# Substitutions in a minibinder against an AlpA family transcriptional regulator

The target is an AlpA family transcriptional regulator from Gammaproteobacteria.

Target sequence: MTHAVAVTHSNGFSCPGNWSTVQQLCRLYQVSRTTWWRWSKAPGFPAPVRFGRAVRWDAAAVEAFLTQREV

Starting binder sequence: SSEEEEIEELREFYMGGLEERAAEVPDVSEELKERYRRRFEEILDEAGGDIRKAERKLDRAYEEMSREVEAARAAQ

Computed backbone of the complex, before any changes:
Amino acid sequence: MTHAVAVTHSNGFSCPGNWSTVQQLCRLYQVSRTTWWRWSKAPGFPAPVRFGRAVRWDAAAVEAFLTQREV
Amino acid sequence: SSEEEEIEELREFYMGGLEERAAEVPDVSEELKERYRRRFEEILDEAGGDIRKAERKLDRAYEEMSREVEAARAAQ
């Protein structure tokens, strides 16, 4: 309760943003991990953050980035 | 060259992905992790800087690693 962050969460609704793994996001967007890597190199792509040993991406920020860069 | 930078970034991305996936399962052996580190390196070396040549093989190798990591959980 102190500053331990719920790993599995909690989240999704009461926290700032949605935190997702690369695996979850690749499944959501139906892309390979190499495609995810290529997207993540685009200028301005949201950077991941660490929660302990976990690396997470702000799914809402990713979605916003991708929709403004539609071709 | 920028192709060499991309290969290095891609290498780190897949090595990091291996560590993340293995960390989701307790007691994944170092031998398993080293085998897949070597497999990713072999694929990248074969590509010779051509990332498109490597992409399908890397994705397949990651999927194989992920299944093997999951099988290690079941064996524990």

All structures and effects described here come from computation, not from experiment.

1. Binder Glu9, in helix 1, rests against target Trp37 and forms a salt bridge with Lys41. What is the impact of changing glutamate 9 to glutamine? Predicted binding strength is essentially unaffected, so the starting design remains the template, the best design so far on which each variant is built. Gln9 still meets target Trp37 and hydrogen-bonds to Lys41, suggesting that a neutral polar group can stand in for the charge.

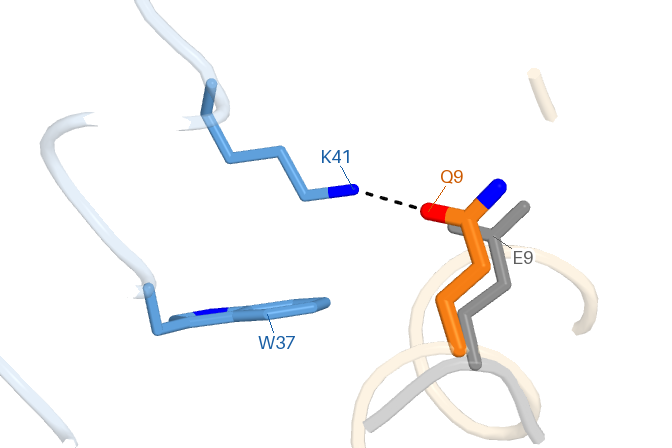
Glutamate 9 to glutamine, overlaid near target Trp37 and Lys41, with the old side chain gray, the new one orange and target residues blue. Only one of the repeated predictions is pictured each time, with dashes for its possible hydrogen bonds; only those that persist from model to model count as bonds in the text.

2. Binder Ile51, in helix 3, also touches target Trp37. What does changing isoleucine 51 to valine do to affinity? Predicted affinity holds steady, and the template stays. The shorter valine makes no lasting target contact, but binder Glu55 moves from target Thr34 to Trp37, which may compensate.

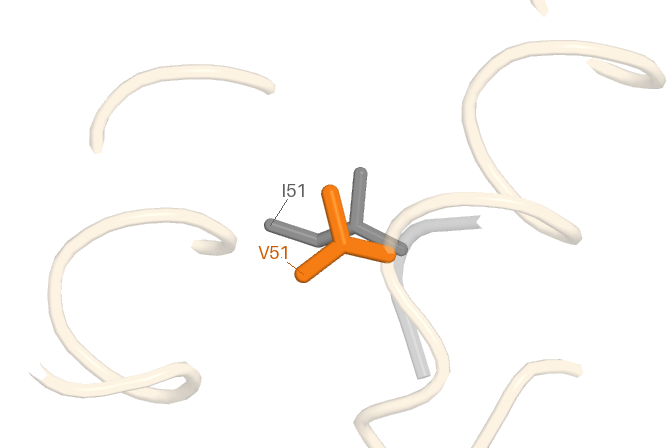
Isoleucine 51 to valine, overlaid, with no target residue close enough to draw.

3. Binder Arg21, in helix 1, only grazes target Gln23. Does the arginine 21 to glutamate variant show enhanced affinity over the template? Yes, predicted affinity is enhanced, and this variant becomes the template. Glu21 remains peripheral, while hydrogen bonds appear from binder Ser66 to target Gln23 and from the binder's Phe13 backbone to target Arg33. Direct contacts at position 21 do not explain the gain, though a negative charge plausibly suits this arginine-rich target surface.

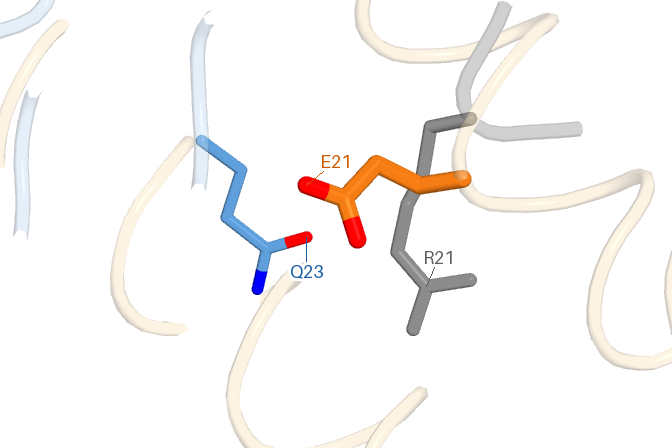
Arginine 21 to glutamate, beside target Gln23.

4. Binder Glu55, in helix 3, lies against target Thr34 and pairs with the charge of Arg38. How does changing glutamate 55 to methionine alter recognition of the target? Modelled recognition worsens, so Glu55 stays. Methionine touches target Thr34 and Trp37, and its backbone hydrogen-bonds to Thr34, but these contacts apparently cannot repay the lost salt bridge.

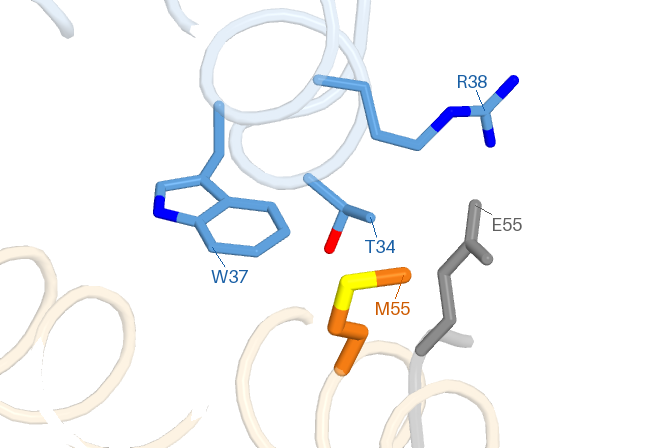
Glutamate 55 to methionine, with target Thr34, Trp37 and Arg38.

5. Binder Glu20, in helix 1, touches target Val55, hydrogen-bonds to its backbone and forms a salt bridge with Arg56. If you changed glutamate 20 to tyrosine, what would you anticipate for binding? A large decline is predicted, and the template is kept. No reliable bound arrangement emerges, so new contacts cannot be assigned. A bulky neutral ring probably cannot reproduce the carboxylate's hold on this target strand.

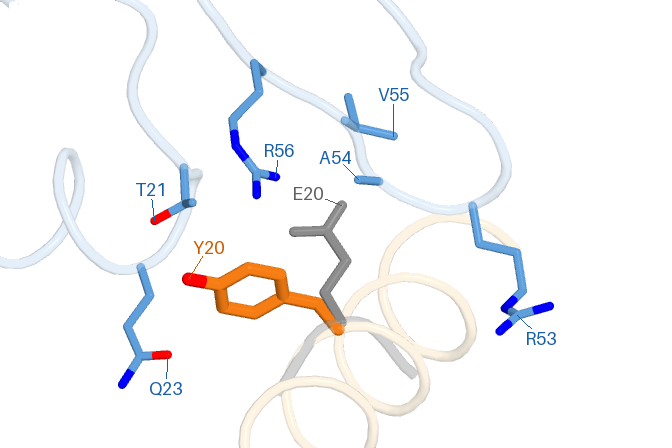
Glutamate 20 to tyrosine, with target residues including Ala54, Val55 and Arg56.

6. Binder Phe13, in helix 1, nestles among target Val22, Arg33 and Trp37, with its backbone bonded to Arg33. What impact does changing phenylalanine 13 to glutamine have? Predicted binding strength decreases sharply, and Phe13 is retained. The variant cannot be placed on the target with confidence. A flexible polar amide is likely a poor replacement for a broad nonpolar ring.

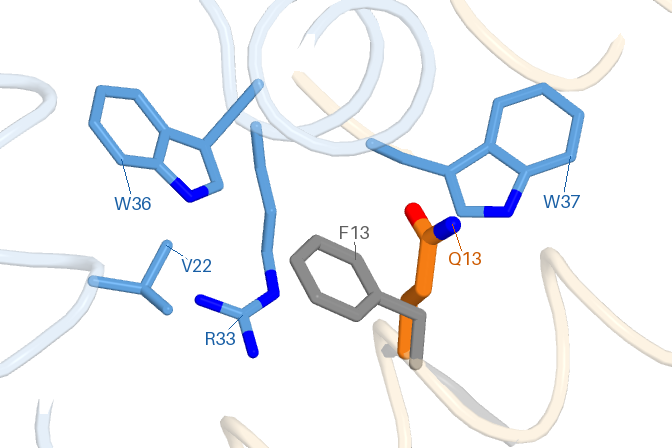
Phenylalanine 13 to glutamine, laid onto the template's pose near target Val22, Arg33, Trp36 and Trp37.

7. Binder Asp59, in helix 3, sits against target Ser32. What does changing aspartate 59 to glutamine do to affinity? It lowers predicted affinity, so Asp59 stays. Gln59 meets target Thr34 instead, the binder shifts, and its Ser66 loses the hydrogen bond to target Gln23. The added length, the missing charge or both may be responsible.

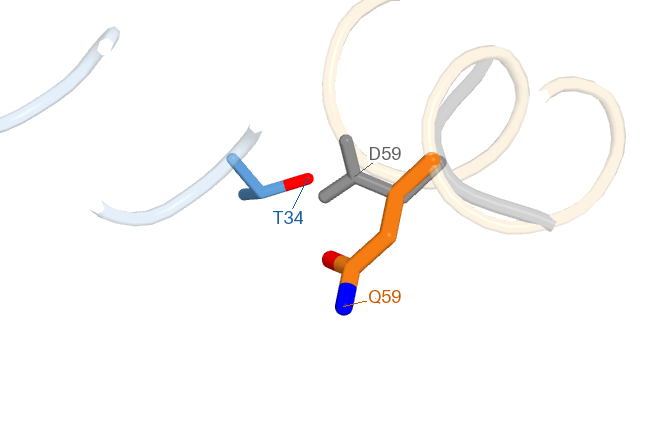
Aspartate 59 to glutamine, overlaid beside target Thr34.

8. The ring of binder Phe13 contacts target Val22, Arg33 and Trp37. Does the phenylalanine 13 to histidine variant show enhanced affinity? No, predicted affinity is greatly diminished, and the template stands. No trustworthy pose is available to inspect. Histidine is aromatic but smaller and more polar, which suggests that a ring alone is insufficient here.

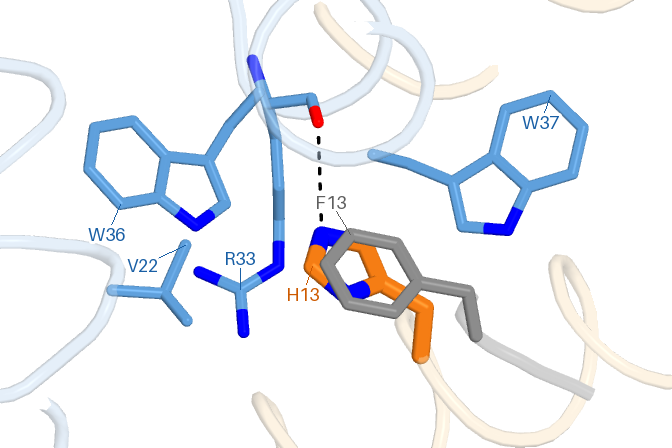
Phenylalanine 13 to histidine, with target Val22, Arg33, Trp36 and Trp37.

9. Binder Glu21 makes only glancing contact with target Gln23. How does changing glutamate 21 to glycine alter recognition? Computed recognition worsens, so Glu21 is kept. Glycine has no persistent target contact, and the bond from binder Ser66 to target Gln23 disappears. Glycine removes the negative charge and tends to loosen helices, and either effect could account for the decline.

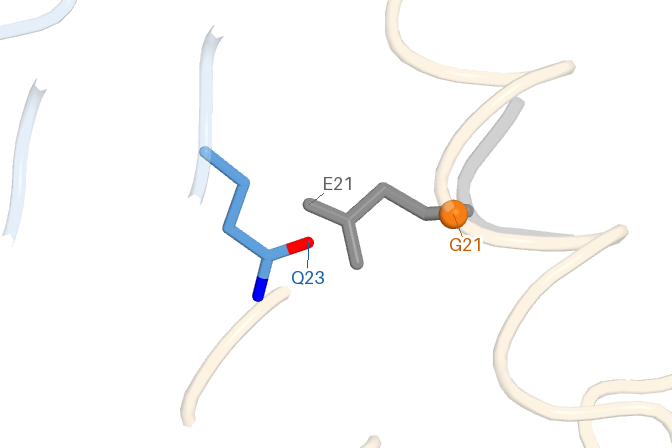
Glutamate 21 to glycine, beside target Gln23.

10. Binder Phe13 spans target Val22, Arg33 and Trp37. What would you anticipate from changing phenylalanine 13 to leucine? A decline in binding is predicted, and Phe13 stays. Leucine still touches target Arg33 and Trp37, but loses Val22 and the backbone hydrogen bond. The penalty is milder than with glutamine or histidine, suggesting that nonpolar character matters and that phenylalanine's reach adds to it.

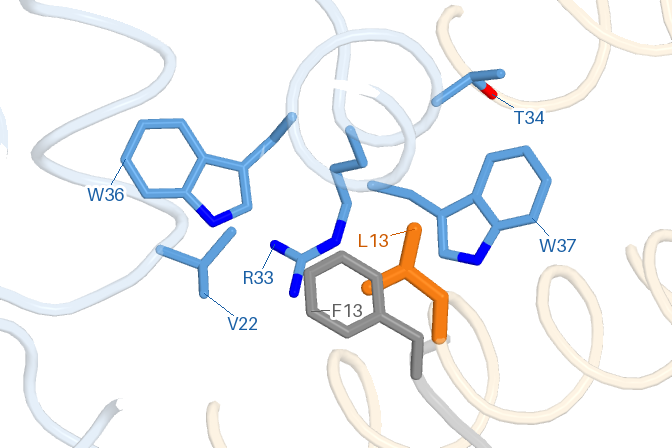
Phenylalanine 13 to leucine, with target residues including Val22, Arg33 and Trp37.

11. Binder Glu20 engages the target's Val55 backbone and the charge of Arg56. What is the impact of changing glutamate 20 to arginine? Predicted binding strength decreases steeply, leaving the template as it is. The bound arrangement becomes uncertain. Reversing the charge probably replaces attraction to target Arg56 with repulsion.

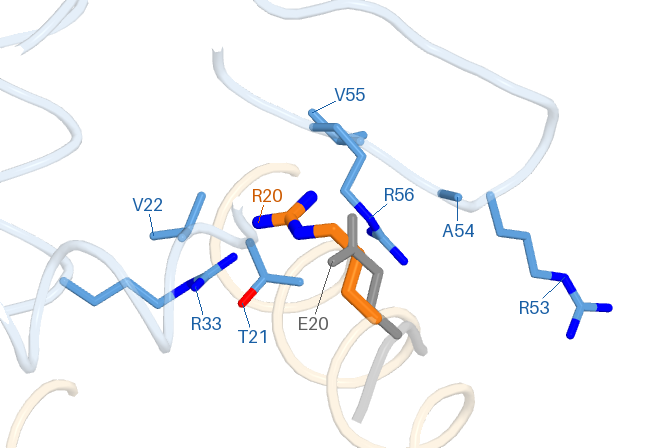
Glutamate 20 to arginine, laid onto the template's pose near target residues including Arg53, Val55 and Arg56.

12. Binder Tyr62, in helix 3, leans on target Arg33 and hydrogen-bonds to it. What does changing tyrosine 62 to tryptophan do to affinity? It raises predicted affinity, and Trp62 joins Glu21 in the template. Tryptophan lies against target Arg33 without the hydrogen bond, and its larger ring may offer the arginine a better surface. Meanwhile, binder Tyr14 trades its hydrogen bonds to target Thr34 for simple packing.

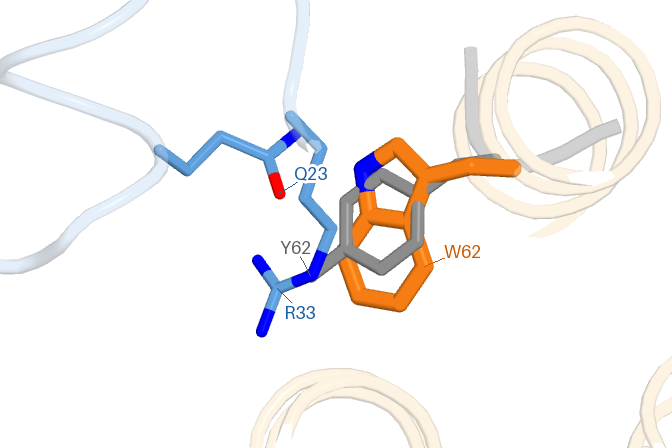
Tyrosine 62 to tryptophan, with target Gln23 and Arg33.

13. Binder Glu19, in helix 1, brushes Arg53 in a target loop. Does the glutamate 19 to tyrosine variant show enhanced affinity? No, predicted affinity is diminished, and Glu19 remains. Tyrosine finds no stable partner, while binder Ile51 leaves target Trp37 and binder Asp59 loses contact with target Ser32 and the Arg33 backbone. The glutamate may supply useful charge attraction even from the edge of the interface.

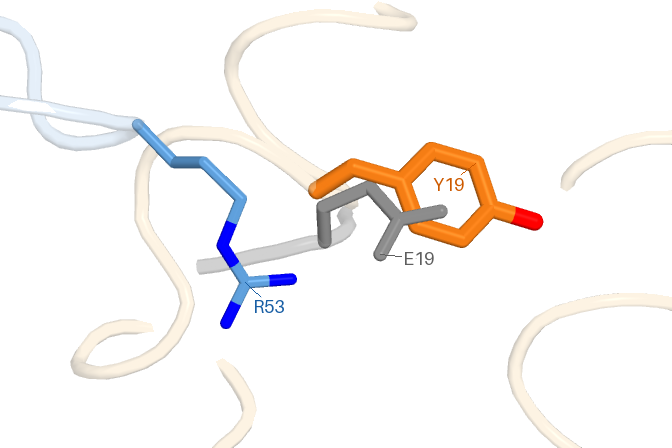
Glutamate 19 to tyrosine, beside target Arg53.

14. Binder Tyr14, in helix 1, rests on target Arg33 and Thr34. How does changing tyrosine 14 to methionine alter recognition? Modelled recognition improves, and Met14 enters the template. Methionine keeps the contact with target Arg33, and binder Glu6 gains a salt bridge to target Arg38. With the tyrosine's hydrogen bonds already gone, a slimmer, flexible side chain may fit more comfortably.

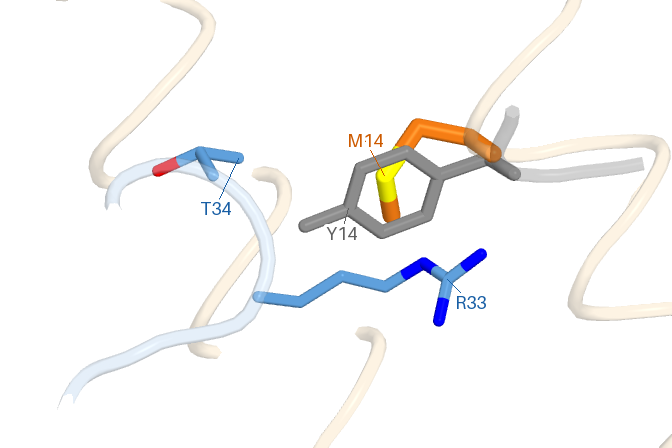
Tyrosine 14 to methionine, with target Arg33 and Thr34.

15. Binder Ser66, in helix 3, hydrogen-bonds to target Gln23. If you changed serine 66 to glutamate, what would you expect? Binding is predicted to decline, so Ser66 stays. Glu66 hardly engages target Gln23, and binder Phe13, Glu20 and Trp62 lose hydrogen bonds to target Arg33, Val55 and Gln23, respectively. Glutamate may be too long for this spot, however well its charge suits other positions.

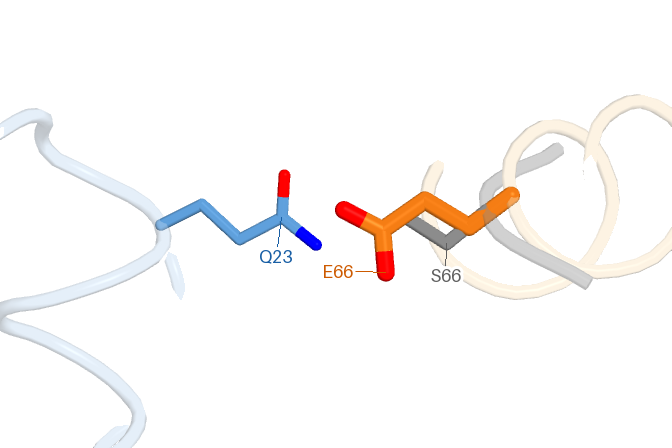
Serine 66 to glutamate, beside target Gln23.

16. Binder Ser29, in helix 2, has no sustained contact with the target. What impact does changing serine 29 to alanine have? Predicted binding strength is about the same, and the substitution is not carried forward. Alanine also stays clear of the target, as expected for a position outside the interface.

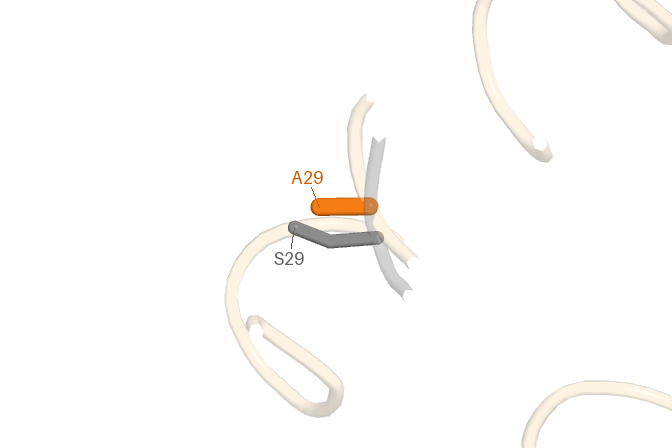
Serine 29 to alanine, with no target residue close enough to draw.

17. Binder Glu20 now touches target Ala54 while still bonding to the Val55 backbone and Arg56. What does changing glutamate 20 to tyrosine do to affinity in this template? It lowers predicted affinity, and Glu20 is retained. Tyr20 settles against target Arg53 and binder Glu21 pairs with target Arg33, but binder Trp62 and Ser66 lose their bonds to target Gln23. The penalty is smaller than in variant 5, perhaps because the template now carrying Trp62 and Met14 better withstands the loss.

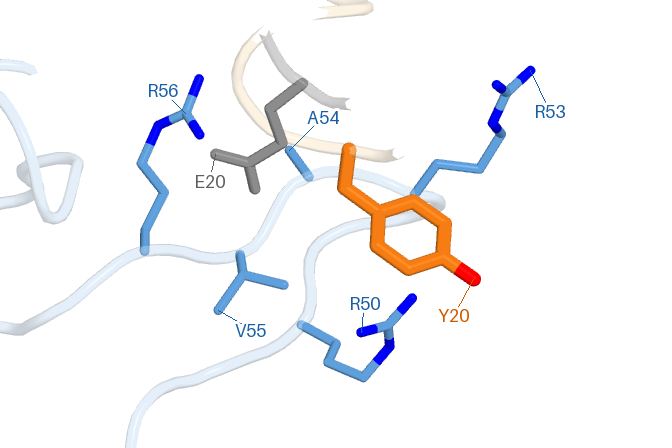
Glutamate 20 to tyrosine, with target residues including Arg53, Ala54, Val55 and Arg56.

18. Binder Ile51 lies against target Trp37. Does the isoleucine 51 to leucine variant show enhanced affinity? No, predicted affinity is comparable, and Ile51 stays. Leucine preserves that contact, although binder Glu6 loses its salt bridge to target Arg38. Together with the valine result, this suggests that the exact shape of this aliphatic side chain matters little.

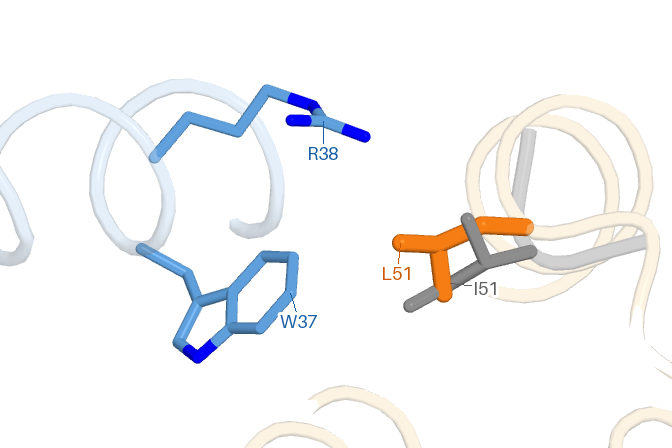
Isoleucine 51 to leucine, with target Trp37 and Arg38.

19. Binder Phe13 still sits among target Val22, Arg33 and Trp37. How does changing phenylalanine 13 to aspartate alter recognition? Predicted recognition worsens greatly, and the template is kept. Asp13 forms a salt bridge with target Arg33 and touches Trp37, but loses Val22, and the binder's hydrogen bonds to target Val55 and Gln23 vanish. A new charge pair apparently cannot replace the ring's nonpolar packing.

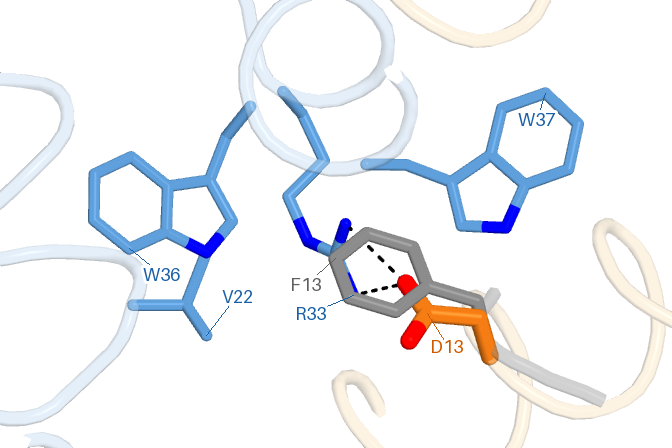
Phenylalanine 13 to aspartate, with target Val22, Arg33, Trp36 and Trp37.

The best design overall is variant 14, which combines arginine 21 to glutamate, tyrosine 62 to tryptophan and tyrosine 14 to methionine. It is predicted to bind far better than the starting design, and its interface is modelled with confidence.

Final binder sequence: SSEEEEIEELREFMMGGLEEEAAEVPDVSEELKERYRRRFEEILDEAGGDIRKAERKLDRAWEEMSREVEAARAAQ

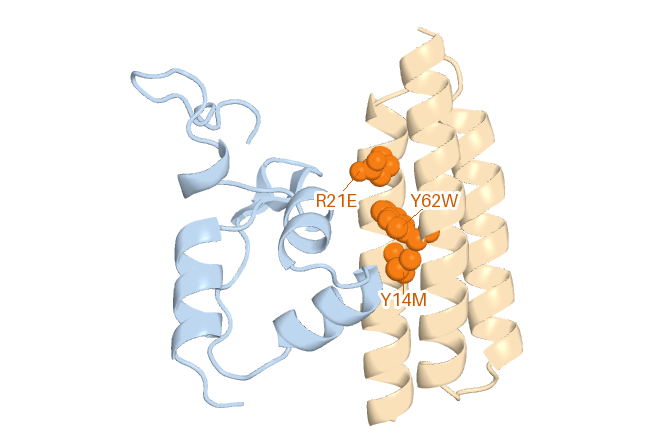
The final complex, with the target pale blue, the binder pale orange and the side chains that differ from the start as orange spheres.

For this target, the predictions favor a nonpolar center flanked by acidic residues. Binder Phe13 covers target Val22, Arg33 and Trp37 and outperforms every replacement tried. Binder Trp62 and Met14 add a broad ring and a flexible nonpolar chain against target Arg33, although methionine is tested only with Trp62 present.

Around that center, the predictions favor glutamate at binder position 20 for the target's Val55 backbone and Arg56, and at position 55 for target Arg38. Glutamate is also preferred at binder positions 19 and 21 despite little direct contact. Short polar side chains suit binder positions 59 and 66, with aspartate facing target Ser32 and Thr34 and serine facing target Gln23. Binder positions 9, 29 and 51 tolerate the conservative substitutions tried.

The substitutions to avoid, by these predictions, are above all a polar or charged residue at binder position 13 and a bulky neutral or positive residue at position 20. Longer side chains at 59 or 66, and loss of the acid at 19, 21 or 55, are also expected to weaken binding.